# Reading a Nanobody Interface on a Helix-Turn-Helix Domain

## The target and its site

The target is a helix-turn-helix type 11 domain-containing protein from Planctomycetia, possibly one domain of a longer chain. Helix-turn-helix domains are best known for binding DNA.

Target sequence: MLYDKSLAIGYRLEELIRLIRSGEHSTPALAKTLAVSVPTLSRDITALRQRGYCIRSVKLGSRWVYQLVSEPAEIPHL

The site combines two kinds of surface. Helical residues supply Thr27, Pro28, Ala31, Lys32, Val38, Pro39, Ser42, Arg43 and Arg49, a mixture of small, greasy and positively charged groups. The strands add Ser57, Lys59 and two aromatics, Trp64 and Tyr66.

The binder is a nanobody, a single antibody domain that makes most of its contacts through three loops, CDR1 to CDR3. Both chains are numbered sequentially from their first residue.

Starting binder sequence: DVQLVESGGGLVQPGGSLRLSCAYSGSTDGIWAMDWYRQAPGKERELVAGIMADADPEADSTNYADSVKGRFTISRDSAKNTVYLQMNSLKPEDTAVYYCNADRFVGGEDYDYWGQGTQVTVSS

A model of the two together, with the target as the first chain:
């Protein structure tokens, strides 16, 4: 159903944010963990950017990684 | 599997320009990033520039070594299966063998491929 698909995408984006915050994962490692192709991962990154996440793509040594520079403003909470 | 062939190297005077090409062929599905490295005699191979493919080709991410920012530009033409390195304002310290590298992710596995290199010599 359409709303179930929307929820599944939301959960994947939340997991992607969690992984990017660590800054340790290469692009293929993220794709593998989320069980998506790299083009799908790229679209997810675009979706996060459209939601106000500032994400850099950088080459560190031999690996491309995403770095979370800033997140949308939210009230700090538990 | 994946073959990478660099071309466009040569002898050029300081301040000159060259454009390097890296043609890729074979099993190219799953290539998601391509980079240029260089190695000068007696030195370690170093990253020069990289391009990571976005789902929208106009949104590709690029990265440059500090020593080449503003002088070198990486780009790709997916219709020609080619990545370019435009090198302007060349200096003697840019003299090196330039290598193309491709990163591929397919079937849940990582692969990387290297070209043979092309010599760039900047000398008066």
């Amino acid at each position: 159903m359409l709303y179930d698909k929307s929820l599944a995408i939301g959960y994947r984006l939340e997991e992607l944010i969690r992984l990017i915050r660590s800054g340790e994962h290469s692009t293929p490692a993220l794709a593998k963990t989320l069980a998506v192709s790299v083009p799908t991962l790229s679209r997810d990154i675009t979706a996060l950017r459209q939601r106000g996440y500032c994400i850099r793509s950088v080459k560190l040594g031999s690996r491309w990684v995403y770095q979370l520079v800033s997140e949308p403003a939210e009230i700090p909470h538990l | 599997d994946v073959q990478l062939v660099e071309s466009g190297g040569g002898l050029v005077q300081p301040g000159g320009s060259l454009r390097l090409s890296c043609a890729y062929s074979g099993s190219t599905d799953g290539i998601w990033a391509m980079d240029w490295y260089r190695q000068a005699p007696g030195k370690e191979r170093e990253l020069v520039a990289g391009i990571m493919a976005d789902a929208d080709p106009e949104a590709d991410s690029t990265n440059y070594a500090d020593s080449v920012k503003g002088r070198f530009t990486i780009s790709r033409d997916s219709a020609k299966n080619t990545v370019y390195l435009q090198m302007n304002s060349l200096k003697p310290e840019d003299t090196a063998v330039y290598y193309c590298n491709a990163d591929r992710f397919v079937g849940g596995e990582d692969y990387d491929y290297w070209g043979q290199g092309t010599q760039v010599t900047v000398s008066s």

In the starting model, binder Trp32 (CDR1) and Phe105 (CDR3) pack on the helices, Met52 (CDR2) packs on Trp64 and Tyr66, and binder Asp35 and Asp103 both form salt bridges with Lys59. Everything here, structures and binding effects alike, is computed rather than measured.

Each round changes the incumbent, the best design so far. Changes are carried forward only when the new design is predicted to be better.

## CDR1 and CDR3 at Pro28 and Lys59

The first round changes tryptophan 32 to tyrosine, in CDR1, and aspartate 103 to glutamate, in CDR3. The predicted binding outlook for the pair is positive. Trp32 packs on target Thr27, Pro28, Val38 and Trp64; Tyr32 keeps the first three and gives up Trp64. Glu103 preserves the salt bridge to Lys59 and adds a hydrogen bond to Trp64, perhaps because its side chain is longer than aspartate's. The round cannot divide the credit. Both changes enter the incumbent.

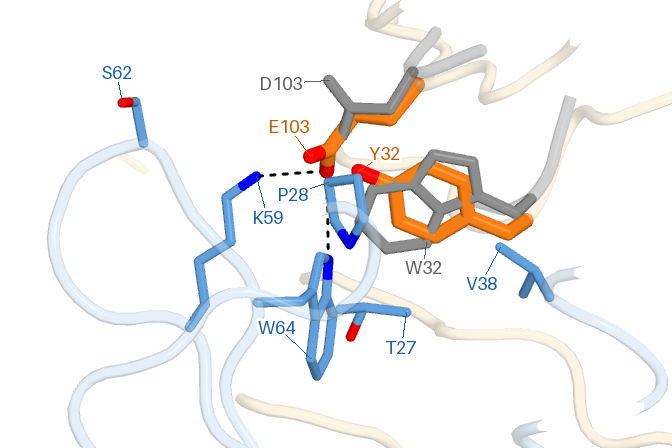
Tryptophan 32 to tyrosine and aspartate 103 to glutamate, with the old side chains in gray, the new ones in orange, and target residues including Thr27, Pro28, Val38, Lys59 and Trp64 in blue. Only one of the repeated predictions is pictured each time, with dashes for its possible hydrogen bonds; the text goes by what most predictions agree on, which may be fewer bonds.

The next round changes methionine 52 to leucine, in CDR2, and phenylalanine 105 to proline, in CDR3. Together they are a predicted loss for binding. In the incumbent, Met52 packs on target Thr27, Trp64 and Tyr66, while Phe105 covers Pro28, Ala31, Lys32 and Val38. The variant's model is too uncertain to show what replaces these contacts. Proline lacks the broad aromatic ring of phenylalanine, which may matter on the helices. The incumbent stands.

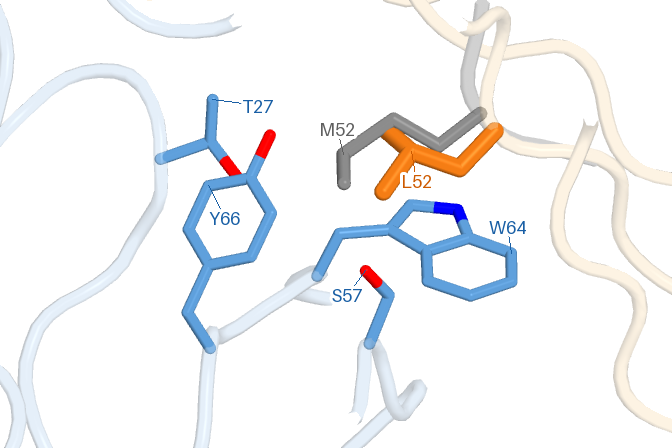
Methionine 52 to leucine, near target Thr27, Ser57, Trp64 and Tyr66.

Now tyrosine 32 becomes isoleucine and phenylalanine 105 becomes serine. Within the binder, this pair of changes is predicted to decrease affinity for the target. Tyr32 had packed on Thr27, Pro28 and Val38, next to the surface that Phe105 covers on the helix. No reliable placement emerges for either replacement. Both aromatic rings are gone, and serine is also small and polar, so a likely cost is lost packing surface. Neither change is kept.

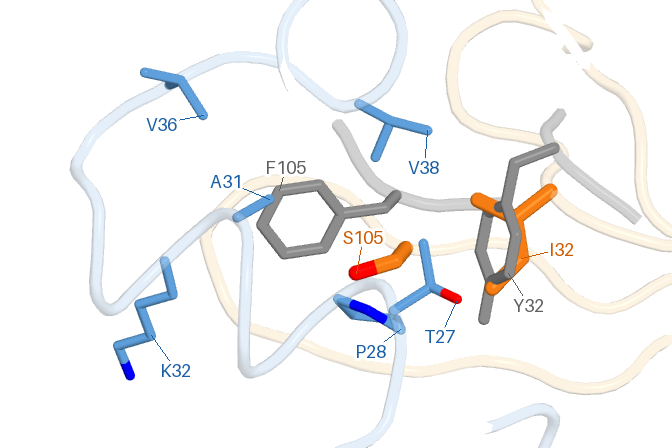
Tyrosine 32 to isoleucine and phenylalanine 105 to serine, near target Thr27, Pro28, Ala31, Lys32 and Val38.

The following round changes tyrosine 32 to aspartate and isoleucine 51 to methionine, in CDR2. The predicted binding outlook is strongly negative. Ile51 only grazes target Trp64, whereas Tyr32 has the fuller contact with Thr27, Pro28 and Val38. The variant's own contacts cannot be read with confidence. A plausible inference is that a charged aspartate is poorly suited to a patch containing proline and valine. The incumbent is unchanged.

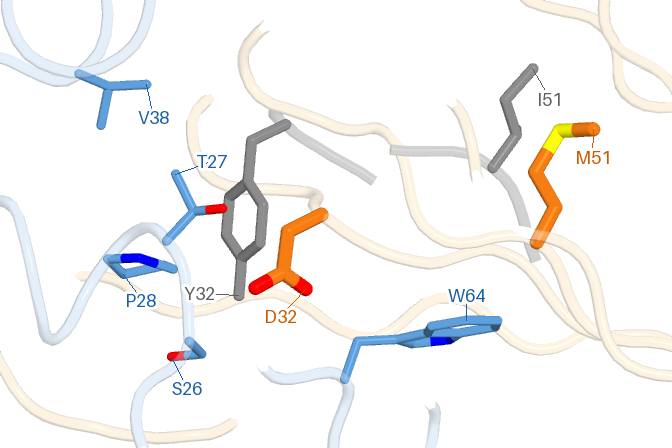
Tyrosine 32 to aspartate and isoleucine 51 to methionine, near target Thr27, Pro28, Val38 and Trp64.

## CDR2 and CDR3 between helix and strand

This round changes aspartate 54 to threonine, in CDR2, and phenylalanine 105 to valine. The pair is predicted to be a large loss for binding. In the incumbent, Asp54 hydrogen-bonds to target Ser42 and forms a salt bridge with Arg49, while Phe105 packs on Pro28, Ala31, Lys32 and Val38. The variant has no dependable model, but uncharged threonine cannot form that salt bridge, which may be part of the cost. Both original residues stay.

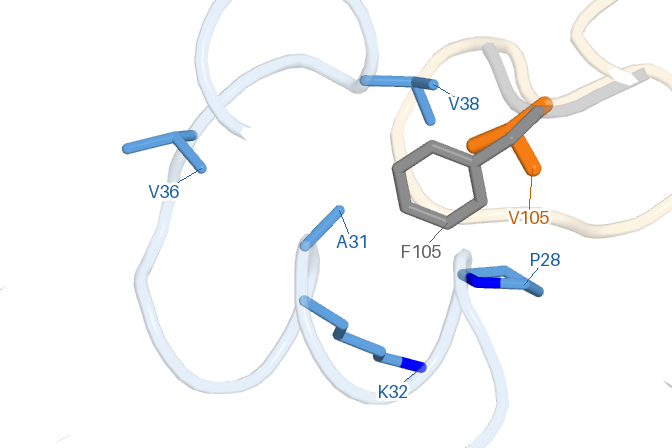
Phenylalanine 105 to valine, laid onto the earlier design's pose, near target Pro28, Ala31, Lys32 and Val38.

Methionine 34 to valine, in CDR1, is next, together with methionine 52 to leucine. Within the binder, these changes are predicted to increase affinity for the target. Position 34 has no lasting target contact before or after. Leu52 still packs on Trp64 and Tyr66 but releases Thr27. Elsewhere, binder Ala33 loses its packing on Trp64, and Glu103 its hydrogen bond there. The contacts therefore do not explain the improvement. Leucine 52 has now appeared in one losing pair and one winning pair, a reminder that partners matter. Both changes are carried forward.

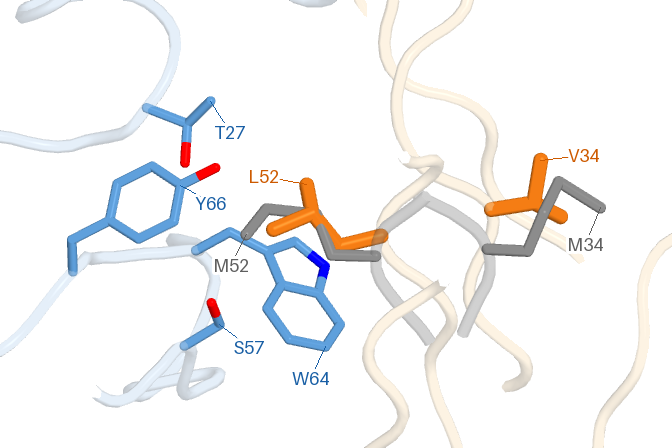
Methionine 34 to valine and methionine 52 to leucine, near target Thr27, Ser57, Trp64 and Tyr66.

In CDR3, arginine 104 now becomes phenylalanine and phenylalanine 105 becomes proline. The predicted binding outlook is strongly negative. Residue 104 makes no steady contact with the target in either form. Pro105 still packs on Pro28 and Val38, but the contacts that Phe105 made with Ala31 and Lys32 disappear. The smaller, non-aromatic side chain probably covers less of the helix, though the effect of changing residue 104 is not isolated. The incumbent remains.

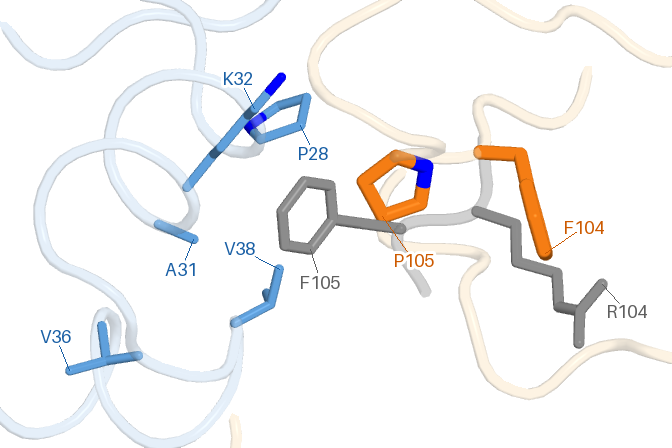
Arginine 104 to phenylalanine and phenylalanine 105 to proline, near target Pro28, Ala31, Lys32 and Val38.

## Charge and shape around Lys32 and Lys59

Four changes come together here: tyrosine 32 to alanine, aspartate 35 to leucine, glutamate 103 to tyrosine, and aspartate 110 to lysine. The set is predicted to be a large loss for binding. In the incumbent, Asp35 and Glu103 form salt bridges with Lys59, Asp35 also hydrogen-bonds to Trp64, and Asp110 packs on Pro28.

The variant adopts a different pose. Ala32 meets target Arg56 and Val69, Leu35 meets Leu78, Tyr103 meets Ile75, and Lys110 forms a salt bridge with Glu74 and a hydrogen bond to the backbone of Val69. Removing both acids that pair with Lys59 may have helped to undo the original arrangement. None of the four is kept.

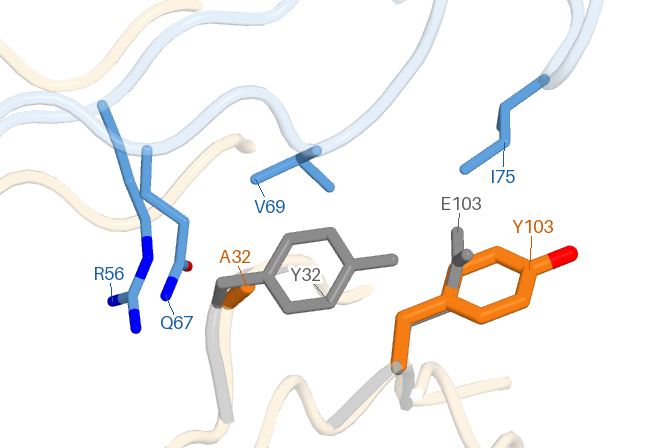
Tyrosine 32 to alanine and glutamate 103 to tyrosine, with the old binder laid onto the new pose, near target Arg56, Gln67, Val69 and Ile75.

Another set of four changes alanine 53 to phenylalanine, in CDR2, and three CDR3 residues: glutamate 103 to leucine, glycine 108 to tyrosine, and glutamate 109 to lysine. Within the binder, the set is predicted to increase affinity for the target. Two salt bridges vanish, Glu103 with Lys59 and Glu109 with Lys32. Leu103 makes only marginal contact with Lys59, Ser62 and Trp64, and neither Phe53 nor Lys109 has a steady partner.

Position 108 changes the other way. Glycine merely skirted Lys32, while Tyr108 packs on it and forms a hydrogen bond through its own backbone. Ala33 also regains its packing on Trp64. Tyrosine's larger surface may help offset the lost charge pairs, but the four effects are not separated. All four enter the incumbent.

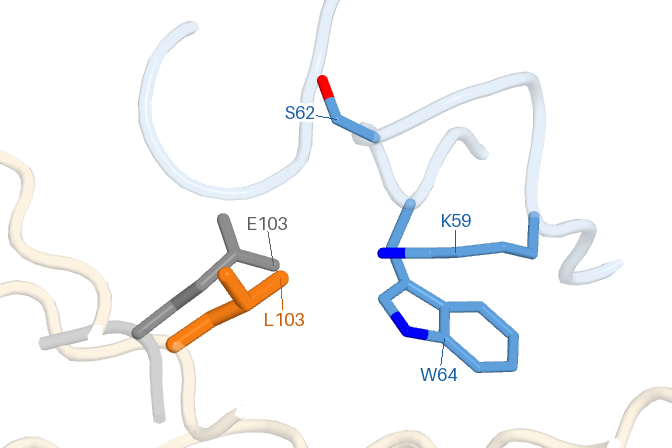
Glutamate 103 to leucine, near target Lys59, Ser62 and Trp64.

The next round changes leucine 52 to tyrosine and tyrosine 108 to asparagine. The predicted binding outlook is negative. Tyr52 looks well connected: it hydrogen-bonds to Thr27 and Tyr66 and packs on both, as well as on Ser57 and Trp64. Binder Asp54 also gains a salt bridge with Arg49. Against this, Asn108 keeps its packing on Lys32 but loses the backbone hydrogen bond, Ala55 no longer packs on Arg43, and Ser61 trades its hydrogen bond to Ser57 for packing. The contact changes are mixed and do not settle the cause. The incumbent stands.

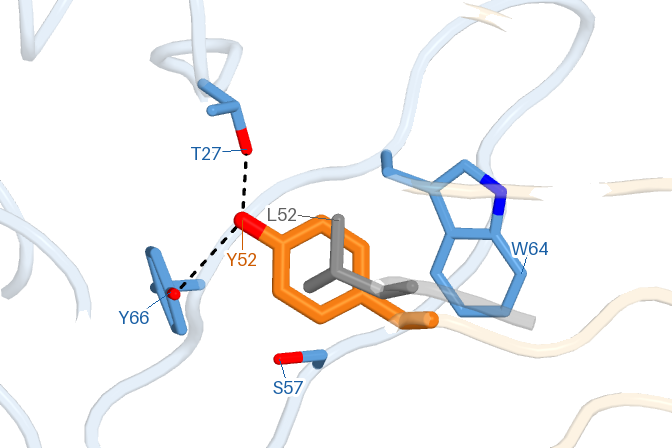
Leucine 52 to tyrosine, near target Thr27, Ser57, Trp64 and Tyr66.

Tyrosine 32 to leucine is now paired with tyrosine 108 to arginine. Together they are predicted to be a large loss for binding. The incumbent uses Tyr32 against Thr27, Pro28 and Val38, and Tyr108 against Lys32. No trustworthy model shows the replacements in place. Arginine and Lys32 are both positively charged, so repulsion is a reasonable suspicion. Both tyrosines remain.

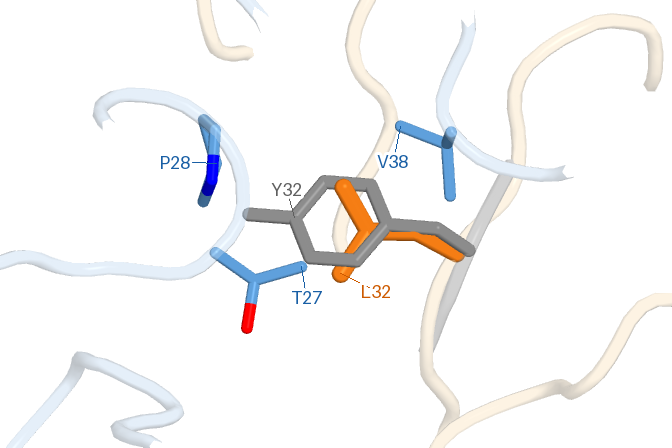
Tyrosine 32 to leucine, near target Thr27, Pro28 and Val38.

## CDR2 at Ser42, Arg43 and the strand aromatics

This round changes alanine 33 to lysine, leucine 52 to phenylalanine, alanine 55 to histidine, and phenylalanine 105 to leucine. Within the binder, the set is predicted to decrease affinity for the target sharply. Ala33 packs on Trp64, and Leu52 on Trp64 and Tyr66. Ala55 packs on Pro39 and Arg43 and offers a backbone hydrogen bond to Ser42, while Phe105 holds its usual helix contacts. The variant's pose is too uncertain to compare. Swapping small alanines for much larger side chains may cause crowding, but four changes blur the cause. None is kept.

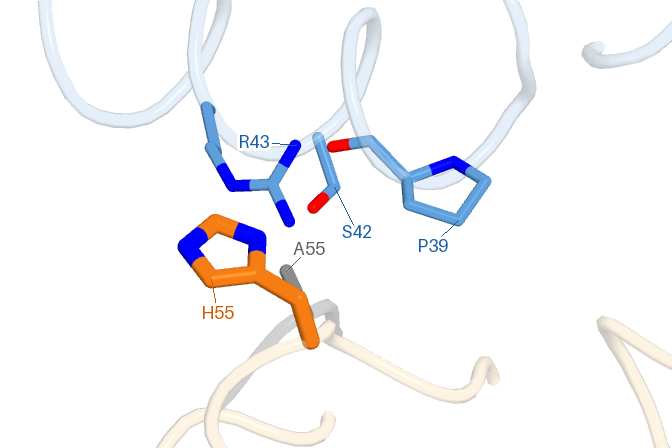
Alanine 55 to histidine, laid onto the earlier design's pose, near target Pro39, Ser42 and Arg43.

Alanine 55 to histidine returns, now with leucine 52 to valine. The predicted binding outlook is strongly negative. His55 keeps the backbone hydrogen bond to Ser42, adds another hydrogen bond to that residue, and packs on Ser42, Arg43 and Thr46, though no longer on Pro39. Val52 keeps Trp64 but loses Tyr66, in line with its shorter side chain. Ser61 also loses its hydrogen bond to Ser57, and Asn63 its packing on Lys59. Local gains at position 55 do not rescue the design, and the incumbent holds.

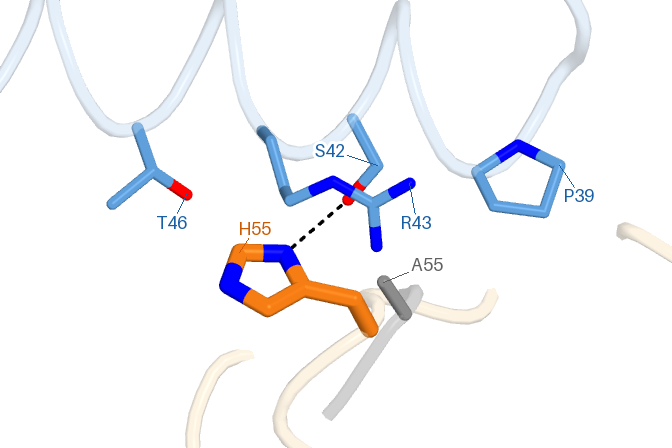
Alanine 55 to histidine, near target Pro39, Ser42, Arg43 and Thr46.

Next, isoleucine 51 becomes proline and aspartate 54 becomes glycine. The pair is predicted to be a large loss for binding. Both original residues touch the target only lightly here, Ile51 at Trp64 and Asp54 at Ser42 and Thr46, and both replacements lose even that.

The pose shifts as well. Tyr32 gains a hydrogen bond to the backbone of Trp64, Asp35 packs on Trp64, and Tyr37 hydrogen-bonds to Lys59. In exchange, Tyr32 leaves Val38, Ala33 leaves Trp64, and Asp35 stops packing on Lys59. Proline and glycine both alter backbone flexibility, which may have disturbed the loop. The original pair is retained.

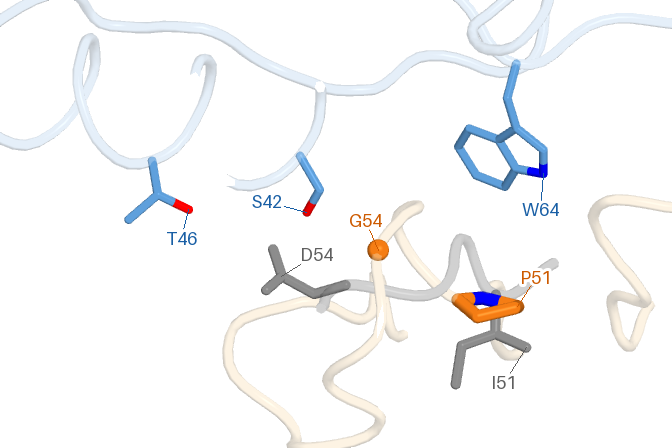
Isoleucine 51 to proline and aspartate 54 to glycine, near target Ser42, Thr46 and Trp64.

Leucine 52 to phenylalanine is tried again, with leucine 103 to isoleucine. Within the binder, the pair is predicted to decrease affinity for the target by a wide margin. Phe52 packs on Thr27, Ser57, Trp64 and Tyr66, a broader reach than leucine's. Ile103 remains a marginal neighbour of Lys59 and Trp64. The visible cost is the hydrogen bond between binder Ser61 and target Ser57, also missing in the tyrosine and valine variants at position 52. That seems too little to explain so large a drop. Neither change is kept.

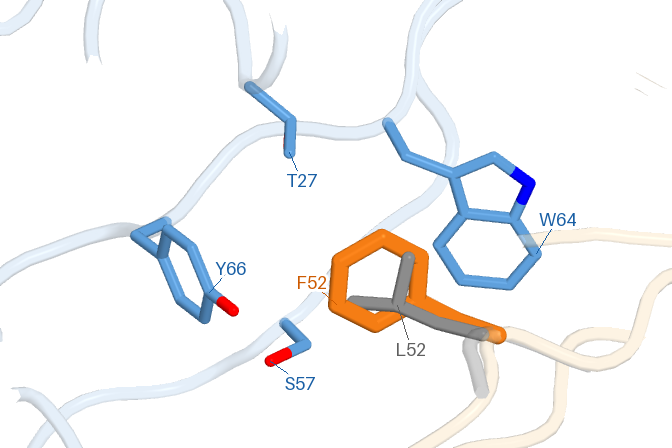
Leucine 52 to phenylalanine, near target Thr27, Ser57, Trp64 and Tyr66.

## Small and aromatic residues along the helices

Here alanine 55 becomes serine and phenylalanine 105 becomes lysine. The predicted binding outlook is strongly negative. Ala55 had packed on Pro39 and Arg43, with its backbone bonded to Ser42, and Phe105 had packed on Pro28, Ala31, Lys32 and Val38. The variant yields no dependable pose. Lysine brings a positive charge to a surface that already contains Lys32, a likely mismatch. The incumbent keeps both residues.

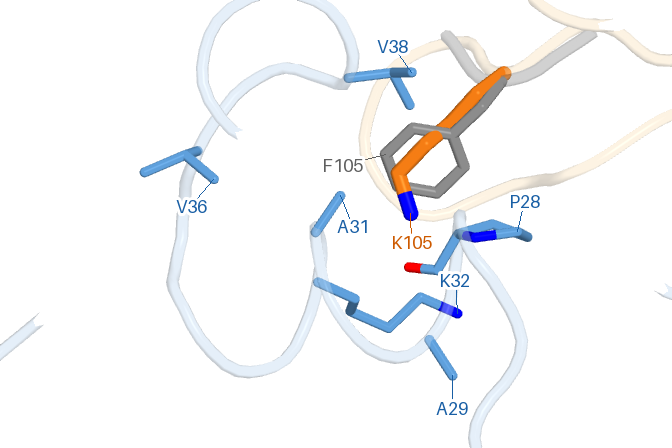
Phenylalanine 105 to lysine, laid onto the earlier design's pose, near target Pro28, Ala31, Lys32 and Val38.

Another round changes tyrosine 32 to phenylalanine and aspartate 110 to histidine. The pair is predicted to be a large loss for binding. Phenylalanine keeps the ring and drops only the hydroxyl, while Asp110 had packed on Pro28. Tyr32's contacts with Thr27, Pro28 and Val38 were all packing, so they give no clear reason for the drop, and the variant's pose is too uncertain to supply one. Both changes are set aside.

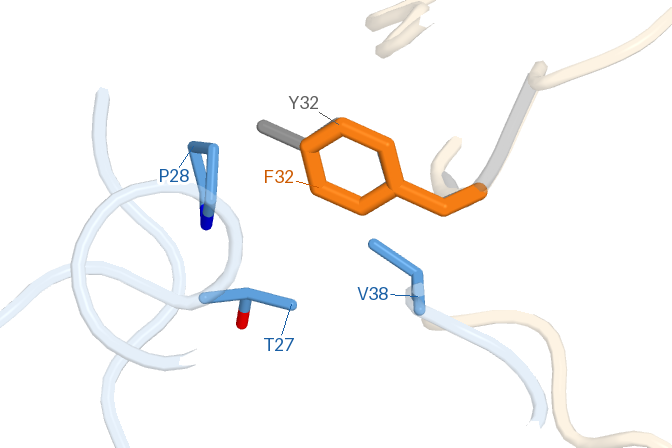
Tyrosine 32 to phenylalanine, laid onto the earlier design's pose, near target Thr27, Pro28 and Val38.

## The design that emerges

The overall best is the incumbent formed by the set that brought in Tyr108. It is predicted to bind far better than the starting binder, through an interface modelled with moderate confidence.

Final binder sequence: DVQLVESGGGLVQPGGSLRLSCAYSGSTDGIYAVDWYRQAPGKERELVAGILFDADPEADSTNYADSVKGRFTISRDSAKNTVYLQMNSLKPEDTAVYYCNALRFVGYKDYDYWGQGTQVTVSS

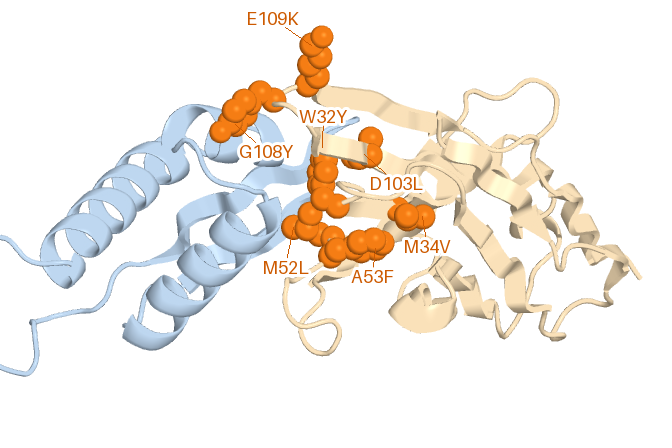
The whole final complex, with the target in pale blue, the binder in pale orange, and the side chains that differ from the start as orange spheres.

## What this target wants from a binder

The predictions favor an aromatic CDR3 anchor on the helices. Phe105 covers Pro28, Ala31, Lys32 and Val38, and every round that replaces it, whether with proline, serine, valine, leucine or lysine, is predicted to lose. Each also contains another change, so the pattern is consistent rather than proven.

At position 32 they favor tyrosine, against Thr27, Pro28 and Val38. Isoleucine, aspartate, alanine, leucine and even phenylalanine all appear in losing combinations. At position 52, leucine suits Trp64 and Tyr66 best among the designs tried. Valine reaches less, while tyrosine and phenylalanine touch more without a predicted benefit, so counting contacts is a poor guide.

Near Lys32, Tyr108 is favored over asparagine or arginine, and adding positive charge at 105 or 108 looks unwise. Lys109 is tolerated within a winning set, so this is no blanket rule. Near Lys59, keeping Asp35 is sensible, though it was replaced only once, among four changes. Position 103 is more forgiving: glutamate and then leucine both arrive in winning sets.

Along Ser42 and Arg43, small Ala55 is favored over histidine or serine, and Asp54 over threonine or glycine. Asp110 is best left against Pro28. Valine 34, phenylalanine 53 and lysine 109 came along with gains but make no steady contact, so their individual value remains open.